Side-chain changes in a minibinder for a DUF2591 domain-containing protein

The target is a DUF2591 domain-containing protein from Enterobacteriaceae.

Target sequence: MKVKTSQLTGRQLDFATAVSIGWGDGGYRERHLHILPEYTTGWMECGGVLTEFITGLALHNRKEHWIASALNGPSQVGKSPQEAICRAVVLARLGDEVDIPDELTN

Starting binder sequence: MSLEELREEAVKKLIEFIKAANGDPEKATDDAVKYAEEKGFTVEREDLLDIIKGAQRRFGGREPTDYQKAELKRMFFAHIKQ

Predicted starting complex, target first:
């Protein structure tokens, strides 16, 4: 199912992140969703995405949200640094729609 | 040999198979299946093929970073049964 990148959160955003960095075709299909890394909540998982793809990461003045930018992409916001990082990389590398497995769309 | 040393050896072997295959995921998978059988790892060929295709997209024939090695380690050992 196609989902707007701006609407991705949780496991949908985790999946889109995995695809965006290169794991799409063989990584996290139906039978492999249980091992999908928690990019949006874990620094161990997200740290490599940050160092490889992100050119900017900032906390807004009032600490209400984070802003991230990827190479050749517009900035994105998130409630956590990981969420902002993931949205920025997904937008830059996959565009504004992502094909999400039906198991993640409930 | 400790469990951690065994896991590190397995990741090193997978990287070697991917490099030796020069972009051929079937060849790298065949080598990986043979290695897994020799080590007593229970894993389906289809799962190994999926992992190897992902790794080739992620870093290709380049030397993976420590982060990318950890990604491969997670994928491989999550698929091992028994």
């Amino acid at each position: 199912m196609k989902v707007k990148t701006s609407q991705l959160t949780g496991r949908q955003l985790d999946f889109a992140t995995a695809v965006s960095i290169g794991w799409g075709d063989g990584g996290y299909r139906e039978r492999h969703l249980h091992i999908l890394p928690e990019y949006t909540t874990g620094w161990m998982e997200c740290g490599g995405v940050l160092t490889e793809f992100i050119t900017g990461l900032a906390l807004h003045n009032r600490k209400e949200h984070w802003i991230a930018s990827a190479l050749n992409g517009p900035s994105q916001v998130g409630k956590s640094p990981q969420e902002a990082i993931c949205r920025a990389v997904v937008l830059a590398r996959l565009g504004d729609e992502v094909d999400i497995p039906d198991e993640l769309t409930n | 040999m400790s469990l951690e040393e065994l896991r590190e050896e397995a990741v090193k072997k997978l990287i070697e198979f991917i490099k030796a295959a020069n972009g051929d995921p079937e060849k790298a998978t065949d080598d990986a299946v043979k290695y897994a059988e020799e080590k007593g790892f229970t894993v389906e060929r289809e799962d190994l093929l999926d992992i190897i295709k992902g790794a080739q997209r992620r870093f290709g024939g380049r030397e993976p970073t420590d982060y990318q090695k950890a990604e491969l380690k997670r994928m491989f050992f999550a698929h091992i049964k028994q």

All structures and all shifts in binding described here are computed predictions, unconfirmed by experiment.

What do D47Q and D50S do to the starting binder? They are predicted to diminish binding. Both aspartates sit in helix 3 and form salt bridges with target R31, and D50 also rests against target G26 and H32. The mutant cannot be placed reliably, but neutral side chains would plausibly forfeit that charge pairing. The starting design remains the template, the best design so far, from which each mutant is made.

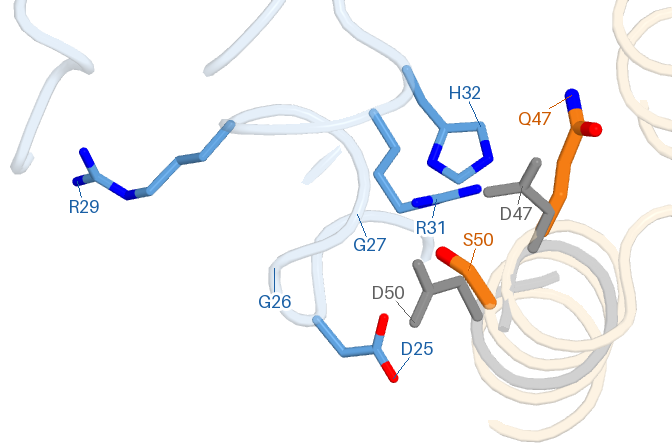
Binder changes D50S and D47Q, old side chains gray and new ones orange, with target G26, R29, R31 and H32 in blue. The close-ups each come from a single predicted structure, whose polar contacts are dashed; some don't hold up in repeat predictions, and the text doesn't count them.

How does the binder fare with A55R, E71R and A78H? The predicted loss is large, so the template stays. Binder A55 in helix 3 and E71 in helix 4 both touch target W23, with E71 hydrogen-bonding to it, while A78 meets target I35. No dependable complex emerges. Crowding at the alanine sites and charge reversal at E71 are both possible causes.

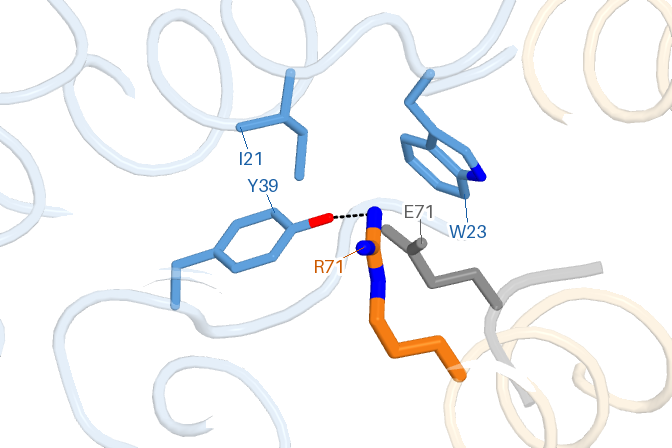
Binder change E71R beside target I21, W23 and Y39.

What about E46D, R57Y and E71D? These give a predicted loss and are dropped. In the template, binder E46 pairs with target R31, and binder R57 with target D25. The new contacts are uncertain. Aspartate keeps glutamate's charge with less reach, which might matter for E71's bond to target W23, but the three effects cannot be separated.

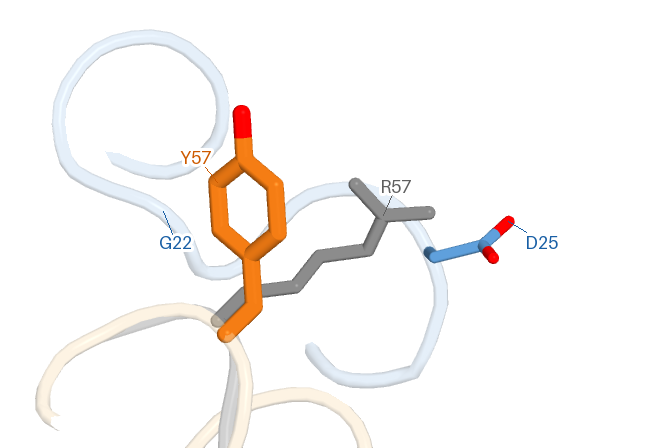
Binder change R57Y, overlaid on the template's pose, with target G22 and D25.

What happens with R57Q and R58V in helix 3? Predicted binding is about level, and the template is kept. The salt bridges to target D25 and E52 disappear. Q57 only grazes target G22, while V58 lies against target G22 and W23. Elsewhere, binder E71 gains a hydrogen bond to target Y39, and binder Y67 trades its bond to the target E45 backbone for contact with G47. The salt bridges seem dispensable, at least with these adjustments.

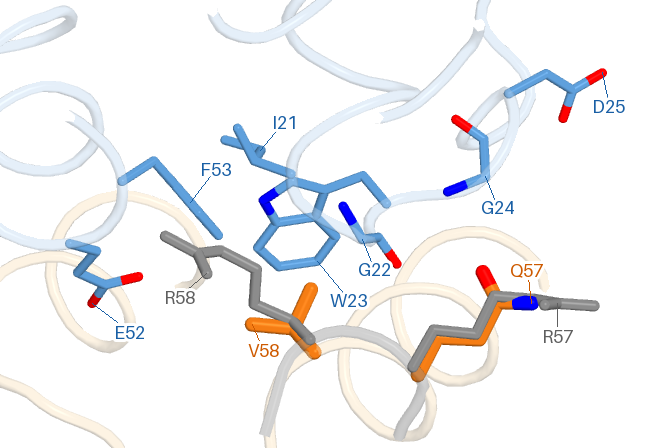
Binder changes R58V and R57Q with target I21, G22, W23, D25 and E52.

Where do G54H and M75I lead? They lead to a predicted loss, and neither is retained. Binder G54 lightly brushes target G22, W23 and G26, while M75 nestles against target W23, G27 and Y28. With the mutant's position unresolved, one can only infer that histidine crowds this loop or that branched isoleucine fits less well than flexible methionine.

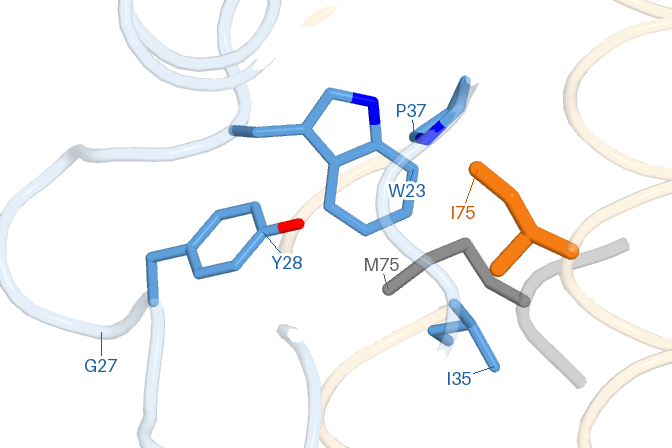
Binder change M75I among target W23, G27, Y28, I35 and P37.

What is the effect of K53Y, A55L and E71A? Together they are predicted to diminish binding sharply, leaving the template unchanged. Binder K53 has only glancing contact with target G26, but A55 and E71 both meet target W23. The mutant has no trustworthy placement. Alanine cannot supply E71's side-chain hydrogen bond, and leucine may be too bulky beside the tryptophan.

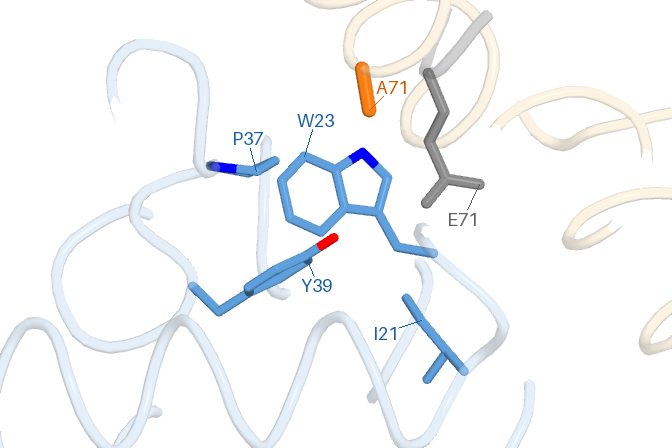
Binder change E71A with target I21, W23, P37 and Y39.

How do G54L and M75V compare with the template? They bring a predicted loss and are set aside. Their contacts cannot be assigned, but leucine adds bulk where glycine skirts the target loop around W23, and valine lacks methionine's reach toward target Y28. As with G54H and M75I, either position could be responsible.

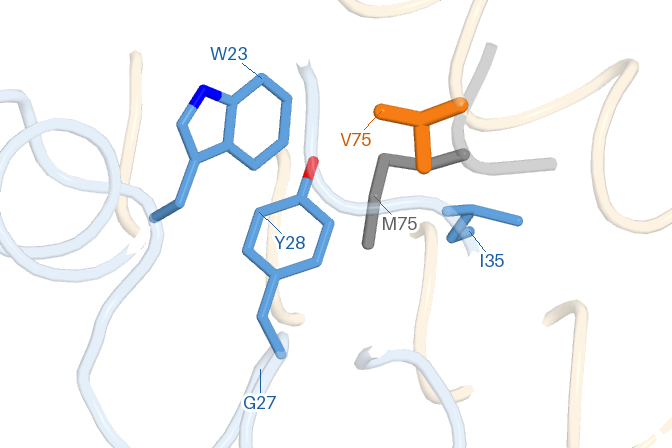
Binder change M75V near target W23, G27, Y28 and I35.

What follows from pairing R58M with E71R? A large predicted loss follows, and the template stands. Binder R58 normally contacts target I21, W23 and E52, and E71 bonds to target W23, but the mutant settles into no clear arrangement. Since position 58 tolerates valine alongside R57Q, the charge reversal at 71 is the likelier cause, though it is not tested alone.

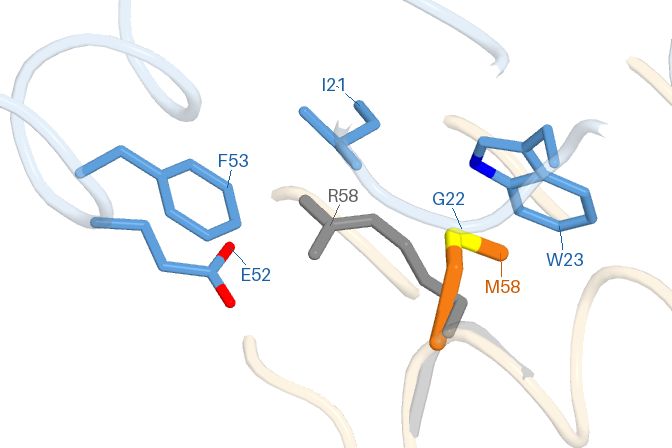
Binder change R58M, superimposed on the template's pose, with target I21, W23 and E52.

What do R74K, A78G and H79L do in helix 4? They are predicted to boost binding, and this mutant becomes the template. K74 keeps the contact with target P37. G78 gives up alanine's contact with target I35 and makes a backbone hydrogen bond to target H34. L79 loses histidine's hydrogen bond to target H32 but still lies against H32 and I35. Glycine may allow a closer approach, while leucine suits the nonpolar isoleucine, though no single change can be credited.

Other contacts shift too. Binder R57 leaves target D25 to bond with the G22 backbone, binder E71 adds a hydrogen bond to target Y39, and binder Y67 exchanges its bond to the target E45 backbone for contact with G47.

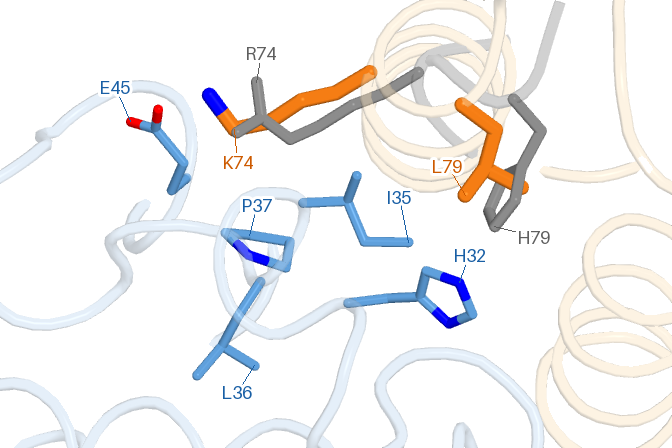
Binder changes H79L and R74K with target H32, I35 and P37.

How does this template respond to D50N, R57M and R58L? The predicted loss is steep, and the changes are discarded. Binder D50 now forms a salt bridge with target R29, R57 and R58 bond to the target backbone at G22 and I21, and R58 pairs with target E52. The mutant's geometry is uncertain, but removing these charges and the arginines' hydrogen-bond donors together may cost too much polar contact.

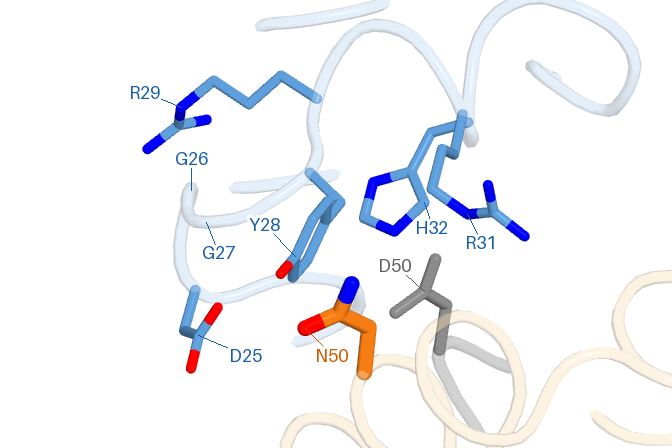
Binder change D50N beside target G26, G27, R29 and R31.

And with E46D, I51S and R57D? This combination is predicted to diminish binding greatly and is not kept. In the template, E46 pairs with target R29 and R31, I51 skims target W23 and I35, and R57 bonds to target G22. No reliable model shows the replacements bound. Aspartate at 57 could be repelled by target D25, and serine at 51 removes nonpolar bulk.

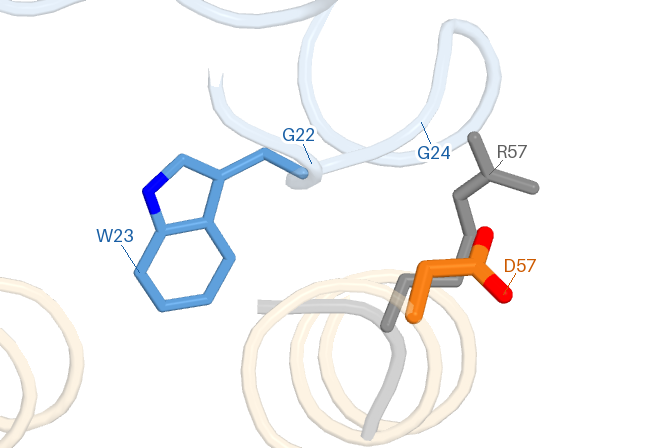
Binder change R57D with target G22, W23 and G24.

What comes of E46N, I51K and M75A? The result is a large predicted loss, so the template holds. Although the new contacts are unknown, asparagine cannot preserve E46's salt bridges, and alanine is probably too small to replace M75 against target W23, I35 and P37. Lysine at 51 would also put a charge near that largely nonpolar patch.

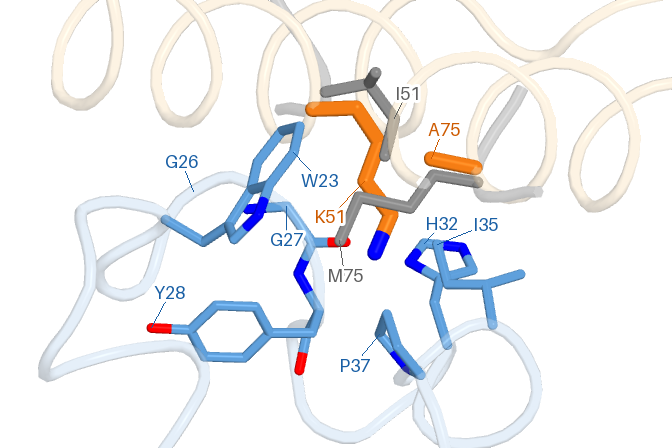
Binder changes M75A and I51K, laid over the template's pose, with target W23, Y28, I35 and P37.

Do E37K and Y67F make a difference? They are predicted to diminish binding and are left behind. Binder position 37, in helix 2, has no lasting target contact with either side chain. Y67 lies on target M44, G47 and G48, whereas F67 lies on target E45, G48 and V49, and binder E71 stops packing against target Y39. Losing the hydroxyl may reposition the ring, although the charge reversal could also contribute.

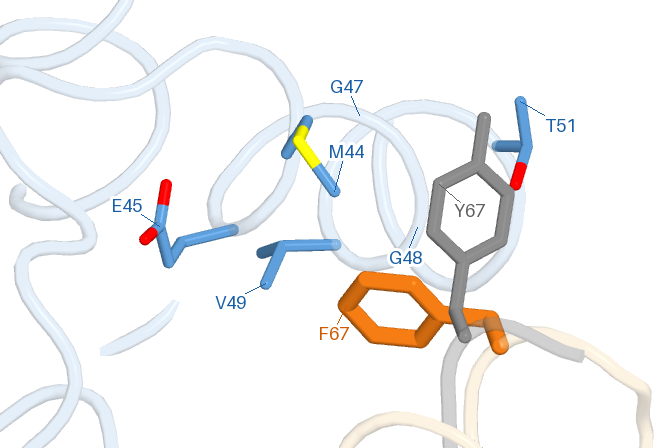
Binder change Y67F with target M44, E45, G47, G48 and V49.

What about V11L and D66E? They yield a predicted gain, and both enter the template. Neither position 11 in helix 1 nor position 66 in helix 4 steadily touches the target, before or after. Binder K74 picks up contact with target I35, which suggests an indirect adjustment but leaves the cause open.

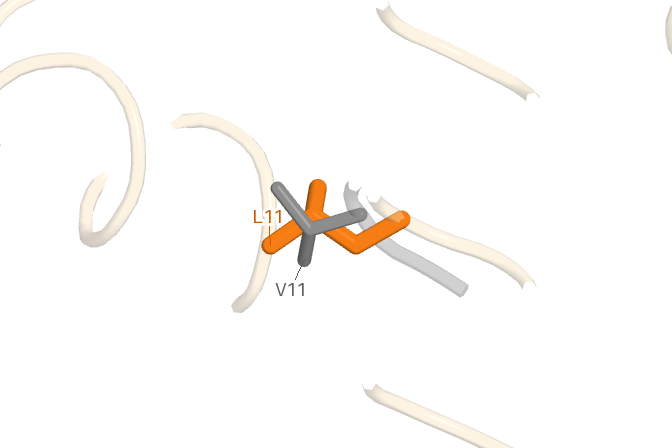
Binder change V11L, with no target residue near enough to draw.

How do R7K and V33I fare? The pair is predicted to boost binding and is carried forward in the template. These conservative changes lie in binder helices 1 and 2, and neither the old nor the new residues hold any steady contact with the target. The contacts do not explain this result.

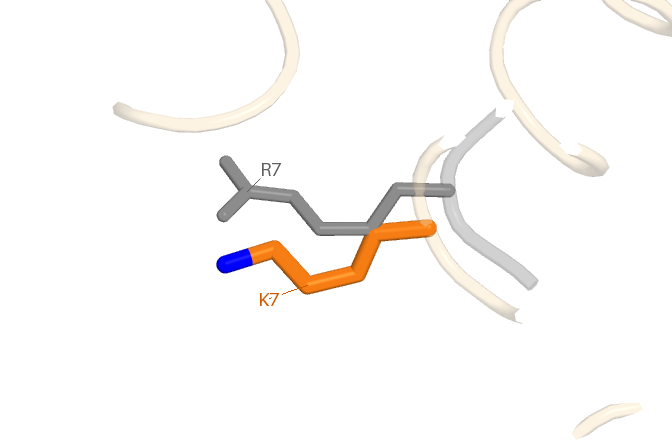
Binder change R7K, with no target residue within drawing range.

What happens when G54R, E71K and L72F are combined? There is a heavy predicted loss, and none is adopted. In the template, E71 hydrogen-bonds to target W23 and Y39, L72 leans on that same tryptophan, and G54 just brushes it. The mutant cannot be positioned with confidence. Lysine cannot accept hydrogen bonds as glutamate does, and the larger residues at 54 and 72 may crowd the site.

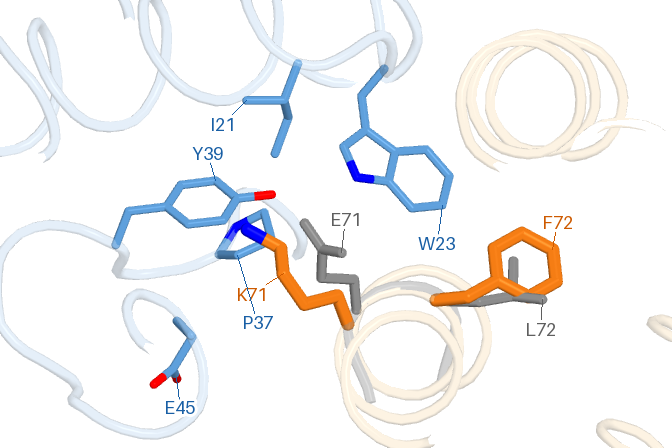
Binder changes E71K and L72F, overlaid on the template's pose, with target W23, P37 and Y39.

What is the effect of Q68N and M75L? They are predicted to diminish binding substantially, so the template is retained. Q68 grazes target W23 and E52, and N68 only the latter. L75 still meets target W23, I35 and P37 but misses Y28. Binder K74 gains a salt bridge to target E38, yet binder K74 and G78 lose their hydrogen bonds to target H34, as does binder R57 to the target W23 backbone. Small differences in shape may therefore disturb bonds across the interface.

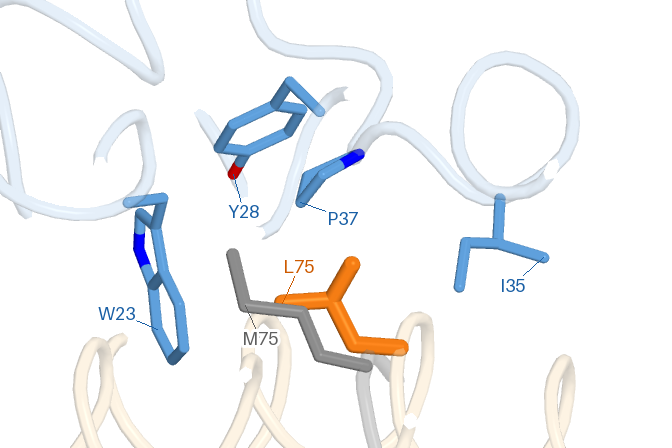
Binder change M75L among target W23, Y28, I35 and P37.

What if M75L comes with D50N and R57S instead? The predicted loss is again large, and the template stays. N50 loses the salt bridge to target R29, and S57 touches target G22 without arginine's bonds to the backbone. L75 keeps all of methionine's partners this time, so losing target Y28 cannot explain both outcomes. The bonds from binder K74 and G78 to target H34 vanish again, suggesting that leucine alters how helix 4 sits, though M75L is never tested alone.

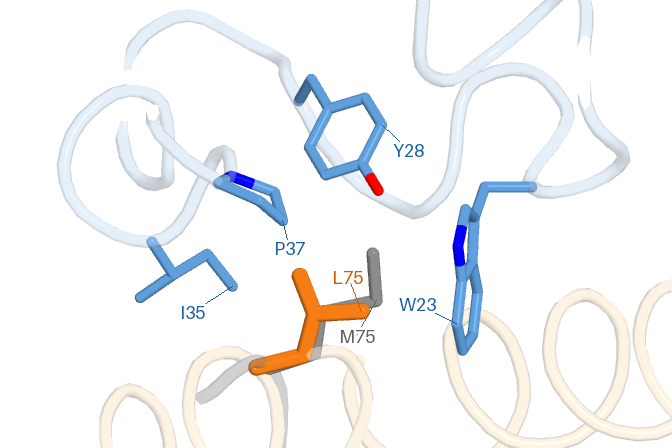
Binder change M75L in this mutant, with target W23, Y28, I35 and P37.

Which design is best overall? It is the template carrying R7K, V11L, V33I, D66E, R74K, A78G and H79L, with a large predicted gain over the start and a confidently modelled interface.

Final binder sequence: MSLEELKEEALKKLIEFIKAANGDPEKATDDAIKYAEEKGFTVEREDLLDIIKGAQRRFGGREPTEYQKAELKKMFFGLIKQ

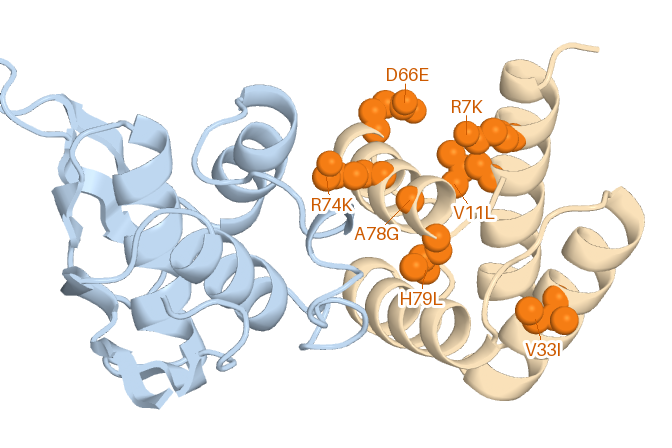
The whole final complex, target pale blue and binder pale orange, with side chains that differ from the start as orange spheres.

What does this target want from a binder? The predictions favor helices 3 and 4 closely surrounding target W23 with binder A55, R58, E71, L72 and M75. They favor glutamate at 71, bonding to target W23 and Y39, and methionine at 75, spanning target W23, Y28, I35 and P37. Binder K74, G78 and L79 are favored as a set along the target stretch from H32 to P37, and tyrosine at 67 suits the target helix at M44, G47 and G48.

On helix 3, the predictions favor aspartates at 47 and 50 facing target R29, and small residues at 54 and 55. Arginines at 57 and 58 supply bonds to the target backbone, although glutamine and valine together do about as well in the starting design. Conservative changes away from the contacts can also bring predicted gains. The changes to avoid are replacing E71 or M75, enlarging positions 54 or 55, neutralizing D50 and making I51 polar, with the caution that each was tried only alongside other changes.